# Reshaping a minibinder against a PqqD family protein

The target was a PqqD family protein from a Deltaproteobacteria bacterium, possibly a single domain of it: MRKHKMAELGKIYRRNDNFVFRQIEGETILVPIRGNVGDLDCIYSLNPVGALVWEHLDGSQDLGAIKNRIAAEYDIADDKAETDLLLFIDEMKTIAAVMIPSL

The starting binder was 63 residues long: MEVVNLTLKQLLRALRAVYKEPIGIYPVPYRAEKDGDIYIFYFKDLKGKIRFIRTKLDDSIFN

Predicted complex (target, then binder):
């Protein structure tokens, strides 16, 4: 039984308001807006599937729902979509781009 | 080898050519250098460490 993976798919995240984003050449660019002057943050590019995920990190959808949307739109095997989505979320957490919604 | 000045749009095209993961987030390089058709891109990884990648690119991808 893959208890940890199923538990993670039930989680809900939202975009951190300290990141702004814009579309450039079909890419989504993330820019942190609260970096220190002497410790400038990097800017990041999301590929099209990453941008789709970003758009749906709205604090109301769990990761399972987002995974289903990826699999439906991008002809990606279900277990591959799960694995890649969870890795992507961990990367977003590493740069603090996503957060757990407050109640 | 020489420093090249690429626009943000050109850097994004280079990233697209190098990375083919289905779902991805990529630091945008802060410096690019060229030696013939070999490009060297410097970036901070997601943990803040400075990294580089060397890759062969056809200059036409930047047009």
């Amino acid at each position: 039984m893959r208890k940890h993976k199923m538990a993670e798919l039930g989680k809900i995240y939202r975009r951190n308001d300290n990141f702004v984003f814009r579309q450039i050449e079909g890419e989504t660019i993330l820019v942190p807006i609260r970096g220190n002057v002497g410790d400038l943050d990097c800017i990041y590019s999301l590929n099209p599937v990453g941008a789709l995920v970003w758009e749906h990190l709205d604090g109301s959808q769990d990761l399972g729902a987002i995974k289903n949307r990826i699999a439906a739109e991008y002809d990606i095997a279900d277990d591959k979509a799960e694995t890649d989505l969870l890795l992507f979320i961990d990367e977003m957490k590493t740069i603090a781009a996503v957060m757990i919604p407050s109640l | 080898m020489e420093v090249v000045n690429l626009t943000l749009k050109q850097l994004l095209r280079a990233l697209r050519a190098v990375y083919k993961e289905p779902i991805g987030i990529y630091p945008v390089p802060y410096r690019a250098e060229k030696d013939g058709d070999i490009y060297i891109f410097y970036f901070k990884d997601l943990k803040g460490k400075i990294r580089f990648i060397r890759t062969k690119l056809d200059d036409s991808i930047f047009n």

The site had three parts. The binder's first helix lay against target Ile24, Glu25, Glu27 and Ile29. Its first strand and flanking loops made backbone hydrogen bonds to target Ile43, Ser45 and Asn47. Beyond these lay a largely hydrophobic target surface that included Tyr44, Leu46, Val49, Phe88 and Ile95.

All structures and effects here were computed, and none was confirmed by experiment. Each variant carried several swaps in the binder and was compared with the working design, meaning the best one so far.

## Arginine 13 to glutamate, arginine 16 to tyrosine, glycine 24 to alanine

The predicted effect on binding was unfavorable. The two helix arginines had formed salt bridges with target Glu25 and Glu27. Glu13 found no steady partner, Tyr16 offered Glu27 a neutral hydrogen bond and some packing, and Ala24 kept the loop's backbone bonds. Losing positive charge beside an acidic patch was the likely cost.

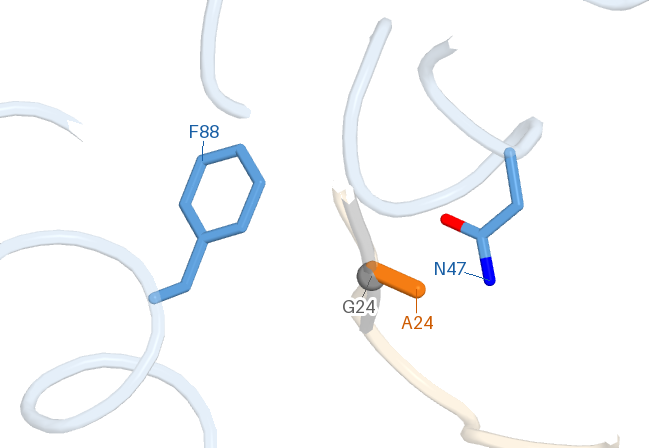
Glycine 24 to alanine near target Asn47 and Phe88, with the old side chain gray, the new one orange and target residues blue. In every panel, a dashed line is a polar contact in that particular model; some don't hold up in repeat predictions, and the text doesn't count them.

## Leucine 15 to isoleucine, isoleucine 25 to methionine, tyrosine 26 to histidine

Predicted affinity was higher, and this became the working design. On the strand, Met25 kept isoleucine's contacts with target Tyr44, Leu46, Phe88 and Glu91 and also reached Met92 and Ile95, as a longer, flexible chain can. Ile15 settled against target Ser45, which leucine had only grazed, while His26 preserved the backbone pairing. The added packing probably helped.

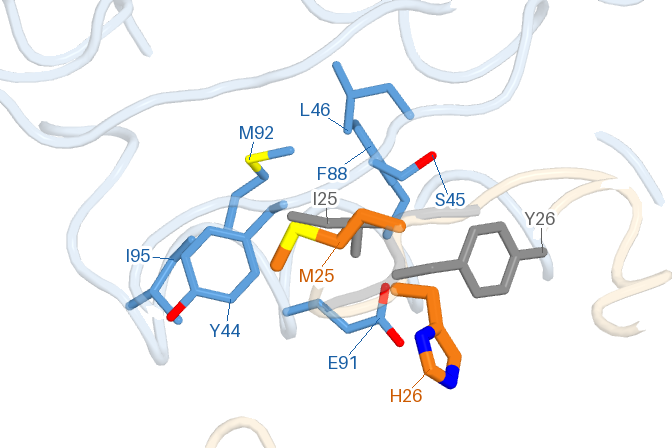
Isoleucine 25 to methionine and tyrosine 26 to histidine, with target Ser45, Phe88, Met92 and Ile95.

## Arginine 16 to asparagine, proline 27 to isoleucine

This variant was predicted to bind much more weakly. Short, neutral Asn16 scarcely reached target Glu27, so the salt bridge disappeared. Ile27 added target Cys42 to proline's contact with Tyr44, but giving up the rigid ring may have loosened the strand.

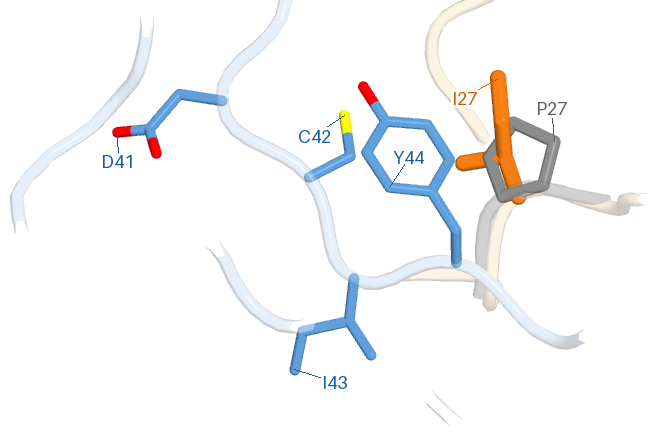
Proline 27 to isoleucine beside target Cys42 and Tyr44.

## Isoleucine 23 to alanine, lysine 44 to arginine

These swaps had an unfavorable computed effect. In the binder's loop, Ile23 had nestled among target Val49, Ile70, Asp84 and Phe88, and alanine was too small to replace it. Position 44 had little contact either way, so the vacated pocket was the likelier cause.

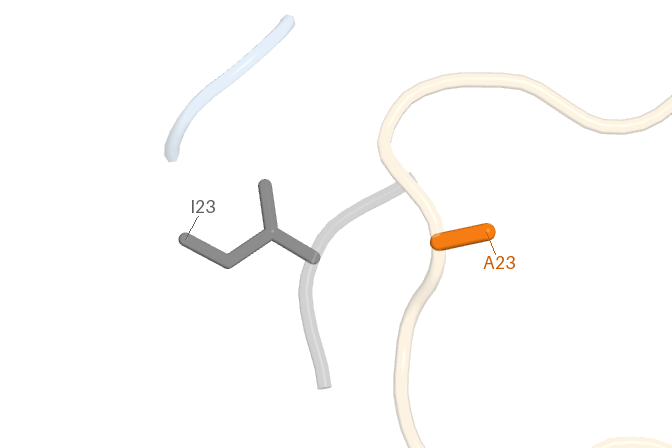
Isoleucine 23 to alanine, with the old binder laid onto the new pose and no target residue near enough to draw.

## Lysine 9 to histidine, histidine 26 to isoleucine

Modelled affinity came out lower. On the helix, Lys9 had packed against target Ile24 and formed a salt bridge with Glu25. Histidine, usually uncharged, kept a hydrogen bond and packing with Glu25 alone. Ile26 retained the backbone pairing with target Ser45, leaving the lost charge as the more visible explanation.

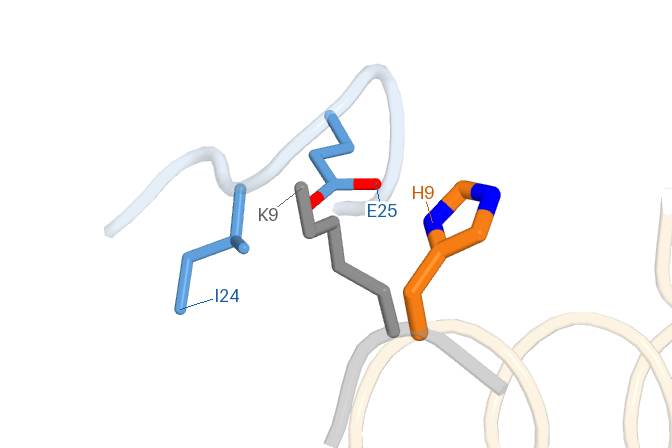
Lysine 9 to histidine beside target Ile24 and Glu25.

## Tyrosine 30 to phenylalanine, lysine 44 to arginine, leucine 46 to valine

The variant and the working design were expected to bind about equally, so the swaps were not kept. Binder positions 30 and 44 made little or no contact. In a loop, Val46 traded target Tyr44 for Thr94 while still touching Glu91 and Ile95, apparently an even exchange.

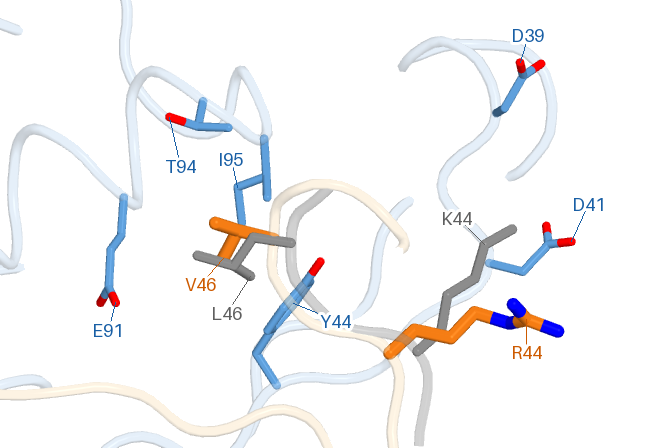
Leucine 46 to valine and lysine 44 to arginine, with target Asp41, Tyr44, Thr94 and Ile95.

## Proline 22 to arginine, glycine 24 to tyrosine

The predicted effect was favorable, and both swaps were carried forward. Tyr24 kept a backbone bond to target Asn47 and laid its ring against Val49, Gly50, Asp84 and Phe88, where glycine had offered no side chain. The binder's Ile23 withdrew from that pocket and took up a backbone bond to Asn47. Arg22 lost proline's contacts, so the new aromatic packing seemed the likelier source of the gain.

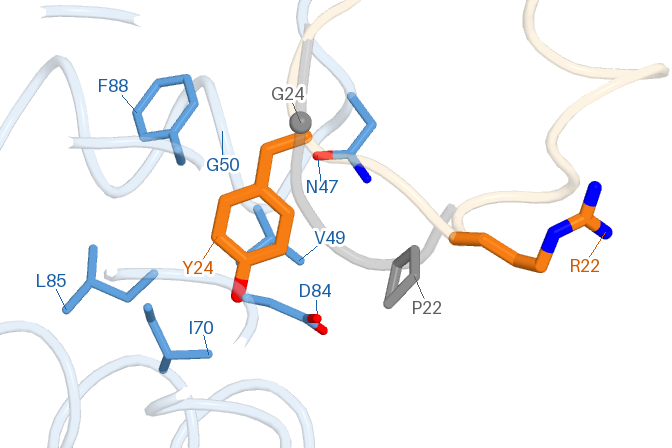
Glycine 24 to tyrosine and proline 22 to arginine, with target Asn47, Val49, Asp84 and Phe88.

## Arginine 16 to asparagine, methionine 25 to histidine

Computed affinity was far lower. Asn16 hydrogen-bonded to target Glu27 but could not replace the salt bridge. His25 gained a hydrogen bond to target Glu91 while losing Tyr44, Leu46 and Ile95, suggesting that a polar ring suited this greasy surface poorly.

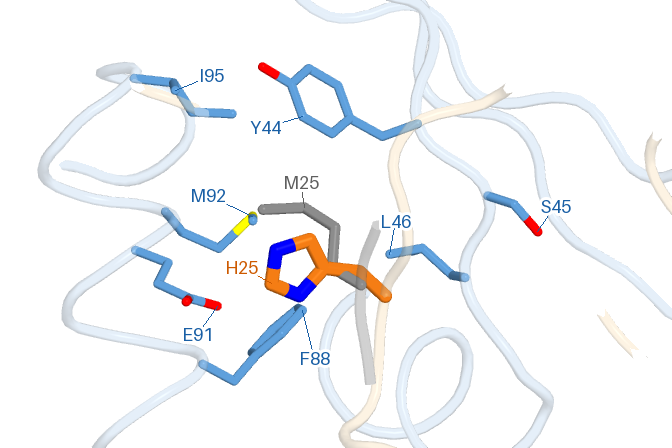
Methionine 25 to histidine among target Tyr44, Leu46, Glu91 and Ile95.

## Leucine 8 to tryptophan, valine 28 to leucine

The prediction was for weaker binding. On the helix, Trp8 touched only target Ile24, just as leucine had. Just past the strand, Leu28 kept its backbone bond and packing with target Ile43 but lost Tyr44 and Ser45. Compact valine appeared to fit better.

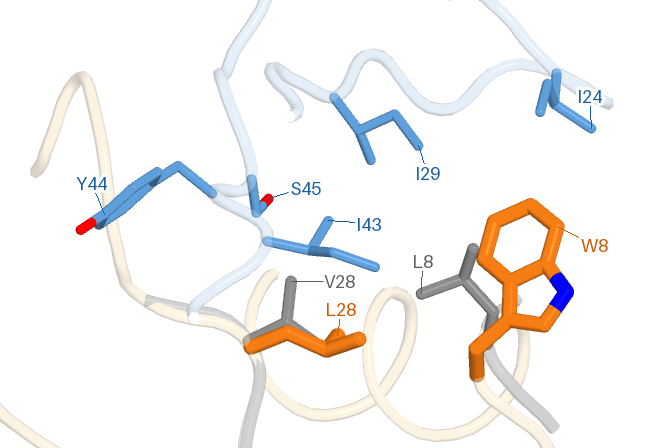
Valine 28 to leucine and leucine 8 to tryptophan, with target Ile24, Ile43, Tyr44 and Ser45.

## Lysine 9 to glycine, leucine 12 to tyrosine

The modelled effect was strongly unfavorable. Gly9 gave up the salt bridge to target Glu25, and glycine also tends to destabilize helices. Tyr12 still packed against target Glu27 and Ile29 but lost leucine's contact with Ser45. Either swap could have contributed.

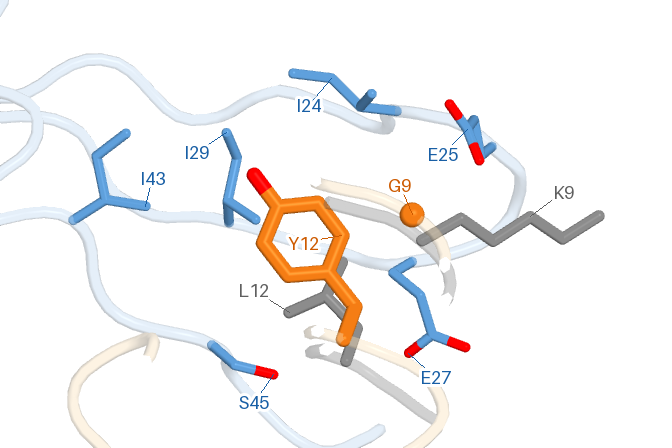
Leucine 12 to tyrosine and lysine 9 to glycine, with target Glu25, Glu27, Ile29 and Ser45.

## Leucine 12 to tyrosine, tyrosine 30 to histidine

Expected affinity was lower. Tyr12 again lost target Ser45, this time with the binder's Lys9 intact. Position 30, on the second strand, had no steady contact before or after. That pointed to a poor fit for the bulky ring at 12, although an effect of His30 on the fold remained possible.

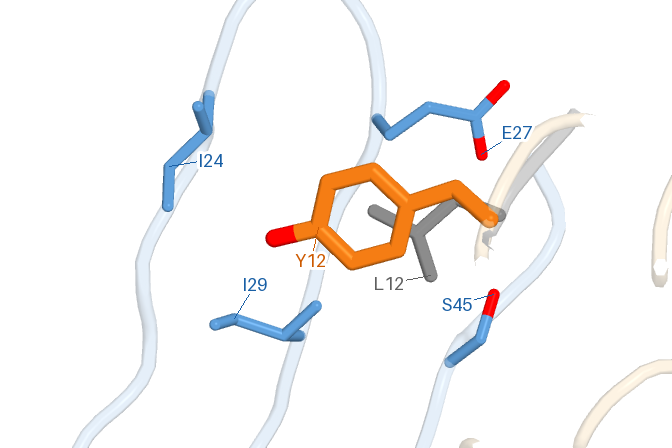
Leucine 12 to tyrosine among target Ile24, Glu27, Ile29 and Ser45.

## Tyrosine 24 to serine, histidine 26 to leucine

This variant was predicted to bind far more weakly. Ser24 lost both the ring's packing and the backbone bond to target Asn47. The binder's Ile23 moved back toward target Val49 and Asp84, apparently without compensating. Leu26 still paired with target Ser45, so the contacts mainly implicated position 24.

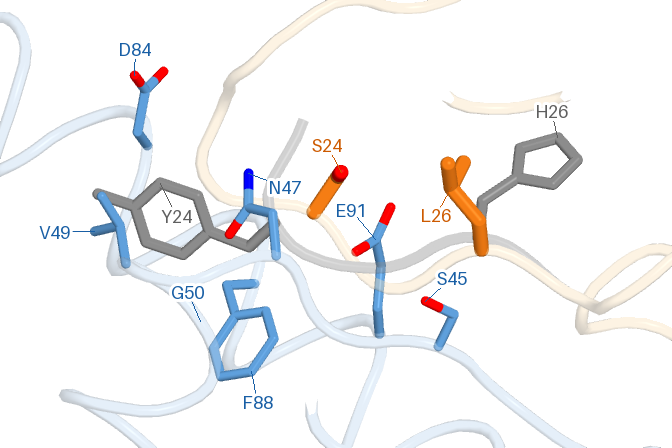
Tyrosine 24 to serine and histidine 26 to leucine, with target Ser45, Asn47, Val49 and Phe88.

## Leucine 12 to tyrosine, valine 28 to methionine, leucine 46 to aspartate

Together these had a strongly unfavorable predicted effect. Tyr12 hydrogen-bonded to the backbone of target Leu46 but left Ile29, while Met28 preserved valine's contacts. The binder's Asp46 lost target Tyr44, Glu91 and Ile95 and touched only Thr94. A carboxylate was probably ill suited to a hydrophobic patch bordered by a glutamate.

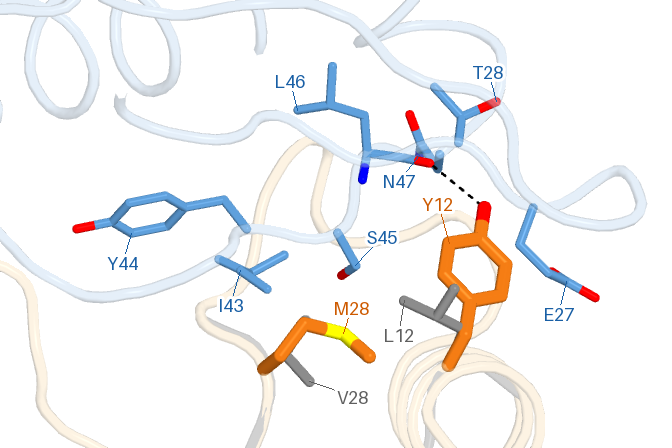
Leucine 12 to tyrosine and valine 28 to methionine, with target Glu27, Ile43, Ser45 and Leu46.

## Proline 27 to valine, tyrosine 30 to histidine, lysine 47 to serine

Predicted affinity was far lower, and the binder could not be placed reliably, so there were no trustworthy new contacts to explain why. Of the original residues, only Pro27 had steadily touched the target, at Tyr44. Its loss was a plausible but unproven cause.

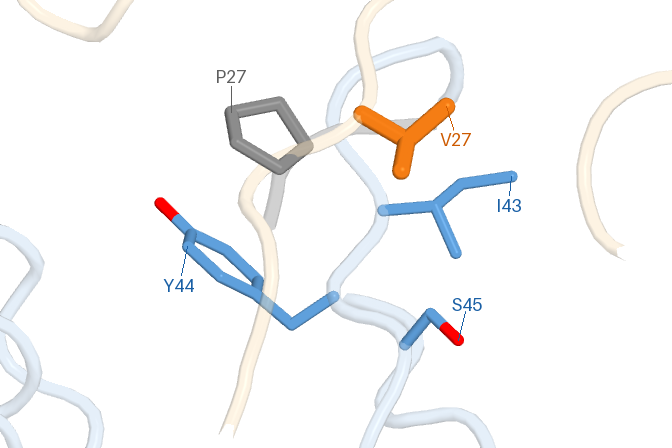
Proline 27 to valine, with target Ile43, Tyr44 and Ser45.

## Isoleucine 23 to leucine, tyrosine 24 to arginine

Much weaker binding was computed for this pair. Arg24 merely brushed the target and lost its backbone bond to Asn47, as did position 23. Leu23 moved against target Val49, Asp84 and Phe88. Despite the nearby acids, a charged chain seemed a poor substitute for the ring.

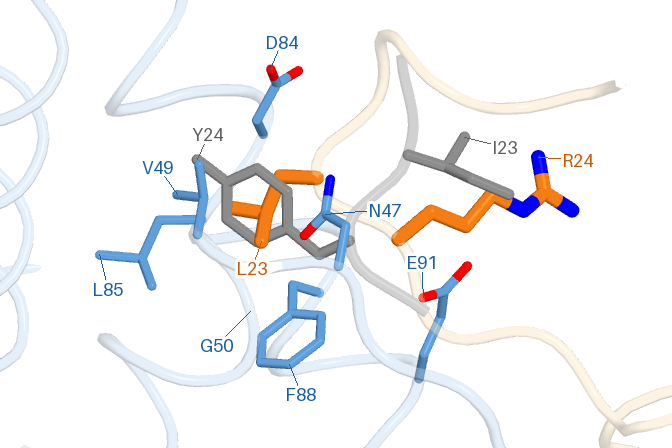
Tyrosine 24 to arginine and isoleucine 23 to leucine, with target Asn47, Val49, Asp84 and Phe88.

## Tyrosine 24 to tryptophan, methionine 25 to phenylalanine

The modelled effect was roughly neutral, and the working design stayed. Trp24 kept the backbone bond to target Asn47 and reached Ile70 and Leu85, while losing Gly50. Phe25 covered the same residues as methionine. Both positions seemed to tolerate large aromatics, with no clear gain from the extra bulk.

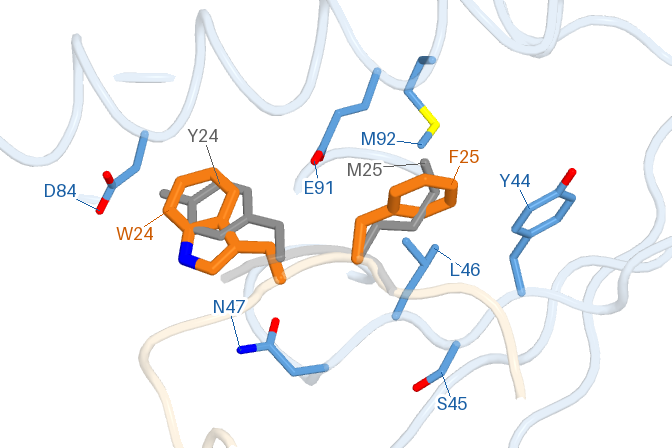
Tyrosine 24 to tryptophan and methionine 25 to phenylalanine, with target Tyr44, Asn47, Asp84 and Met92.

## Tyrosine 19 to arginine, histidine 26 to tyrosine

Predicted affinity was higher, and this became the working design. In the loop after the helix, Tyr19 had made no steady contact, whereas Arg19 formed a salt bridge with target Glu27 and packed against Asn47. The binder's Glu21 also regained a backbone bond to Asn47. Restoring Tyr26 left the strand pairing unchanged, so the added charge was the most apparent benefit.

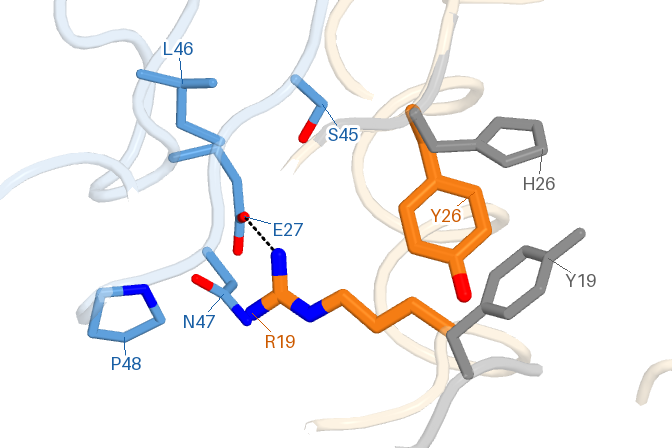
Histidine 26 to tyrosine and tyrosine 19 to arginine, with target Glu27, Ser45 and Asn47.

## Tyrosine 24 to glycine, methionine 25 to isoleucine

With these starting residues restored, the variant was expected to bind much more weakly. Gly24 kept backbone bonds to target Asn47 but lost the ring's packing, and Ile25 fell short of Met92 and Ile95. The binder's Lys9 also lost its salt bridge. The result supported the larger residues as a pair, without separating their contributions.

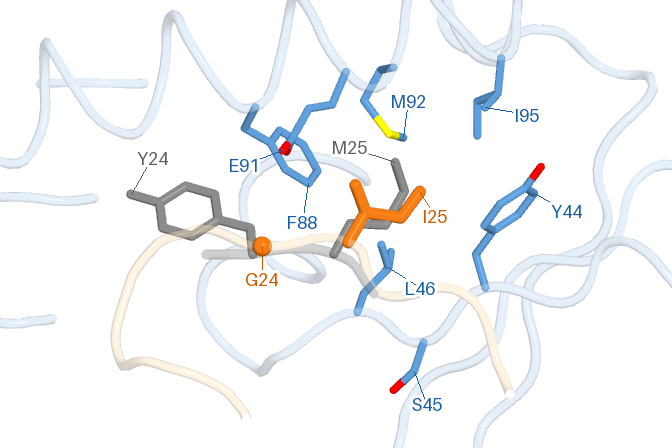
Methionine 25 to isoleucine and tyrosine 24 to glycine, with target Tyr44, Phe88, Met92 and Ile95.

## The resulting design

The best design overall was the variant that introduced Arg19: MEVVNLTLKQLLRAIRAVRKERIYMYPVPYRAEKDGDIYIFYFKDLKGKIRFIRTKLDDSIFN

It differed from the start at Ile15, Arg19, Arg22, Tyr24 and Met25, and was predicted to bind far better, with a confidently modelled interface.

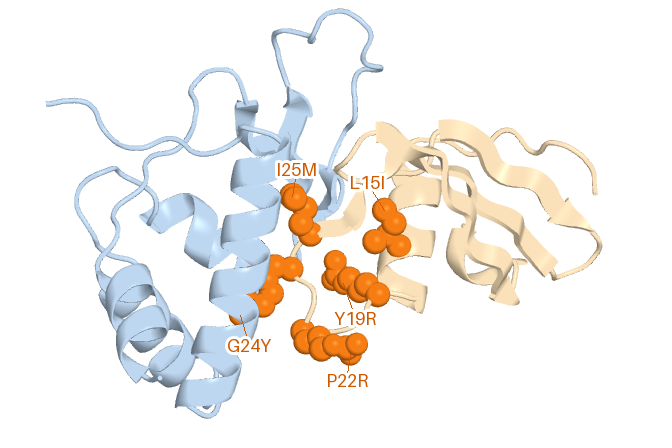
The final complex, with the target pale blue, the binder pale orange and side chains that differ from the start as orange spheres.

## What this target wanted from a binder

The predictions favored long, positive side chains facing the target's acidic patch: binder Lys9 and Arg13 for Glu25, and Arg16 and Arg19 for Glu27. They also favored an aromatic ring at binder position 24, against target Val49 and Phe88, and methionine or phenylalanine at 25, reaching Met92 and Ile95.

Backbone bonds to target Ile43, Ser45 and Asn47 aligned these contacts. Around them, the better designs held Leu12, Ile15, Ile23, Pro27, Val28 and a medium-sized hydrophobic residue at binder position 46, with tyrosine or histidine at 26.

Since swaps always came in groups, each preference remained an inference. On that basis, the predictions argued against removing the helix's positive charges, putting tyrosine at 12, replacing Pro27, or placing small, charged or strongly polar side chains at binder positions 24, 25 and 46.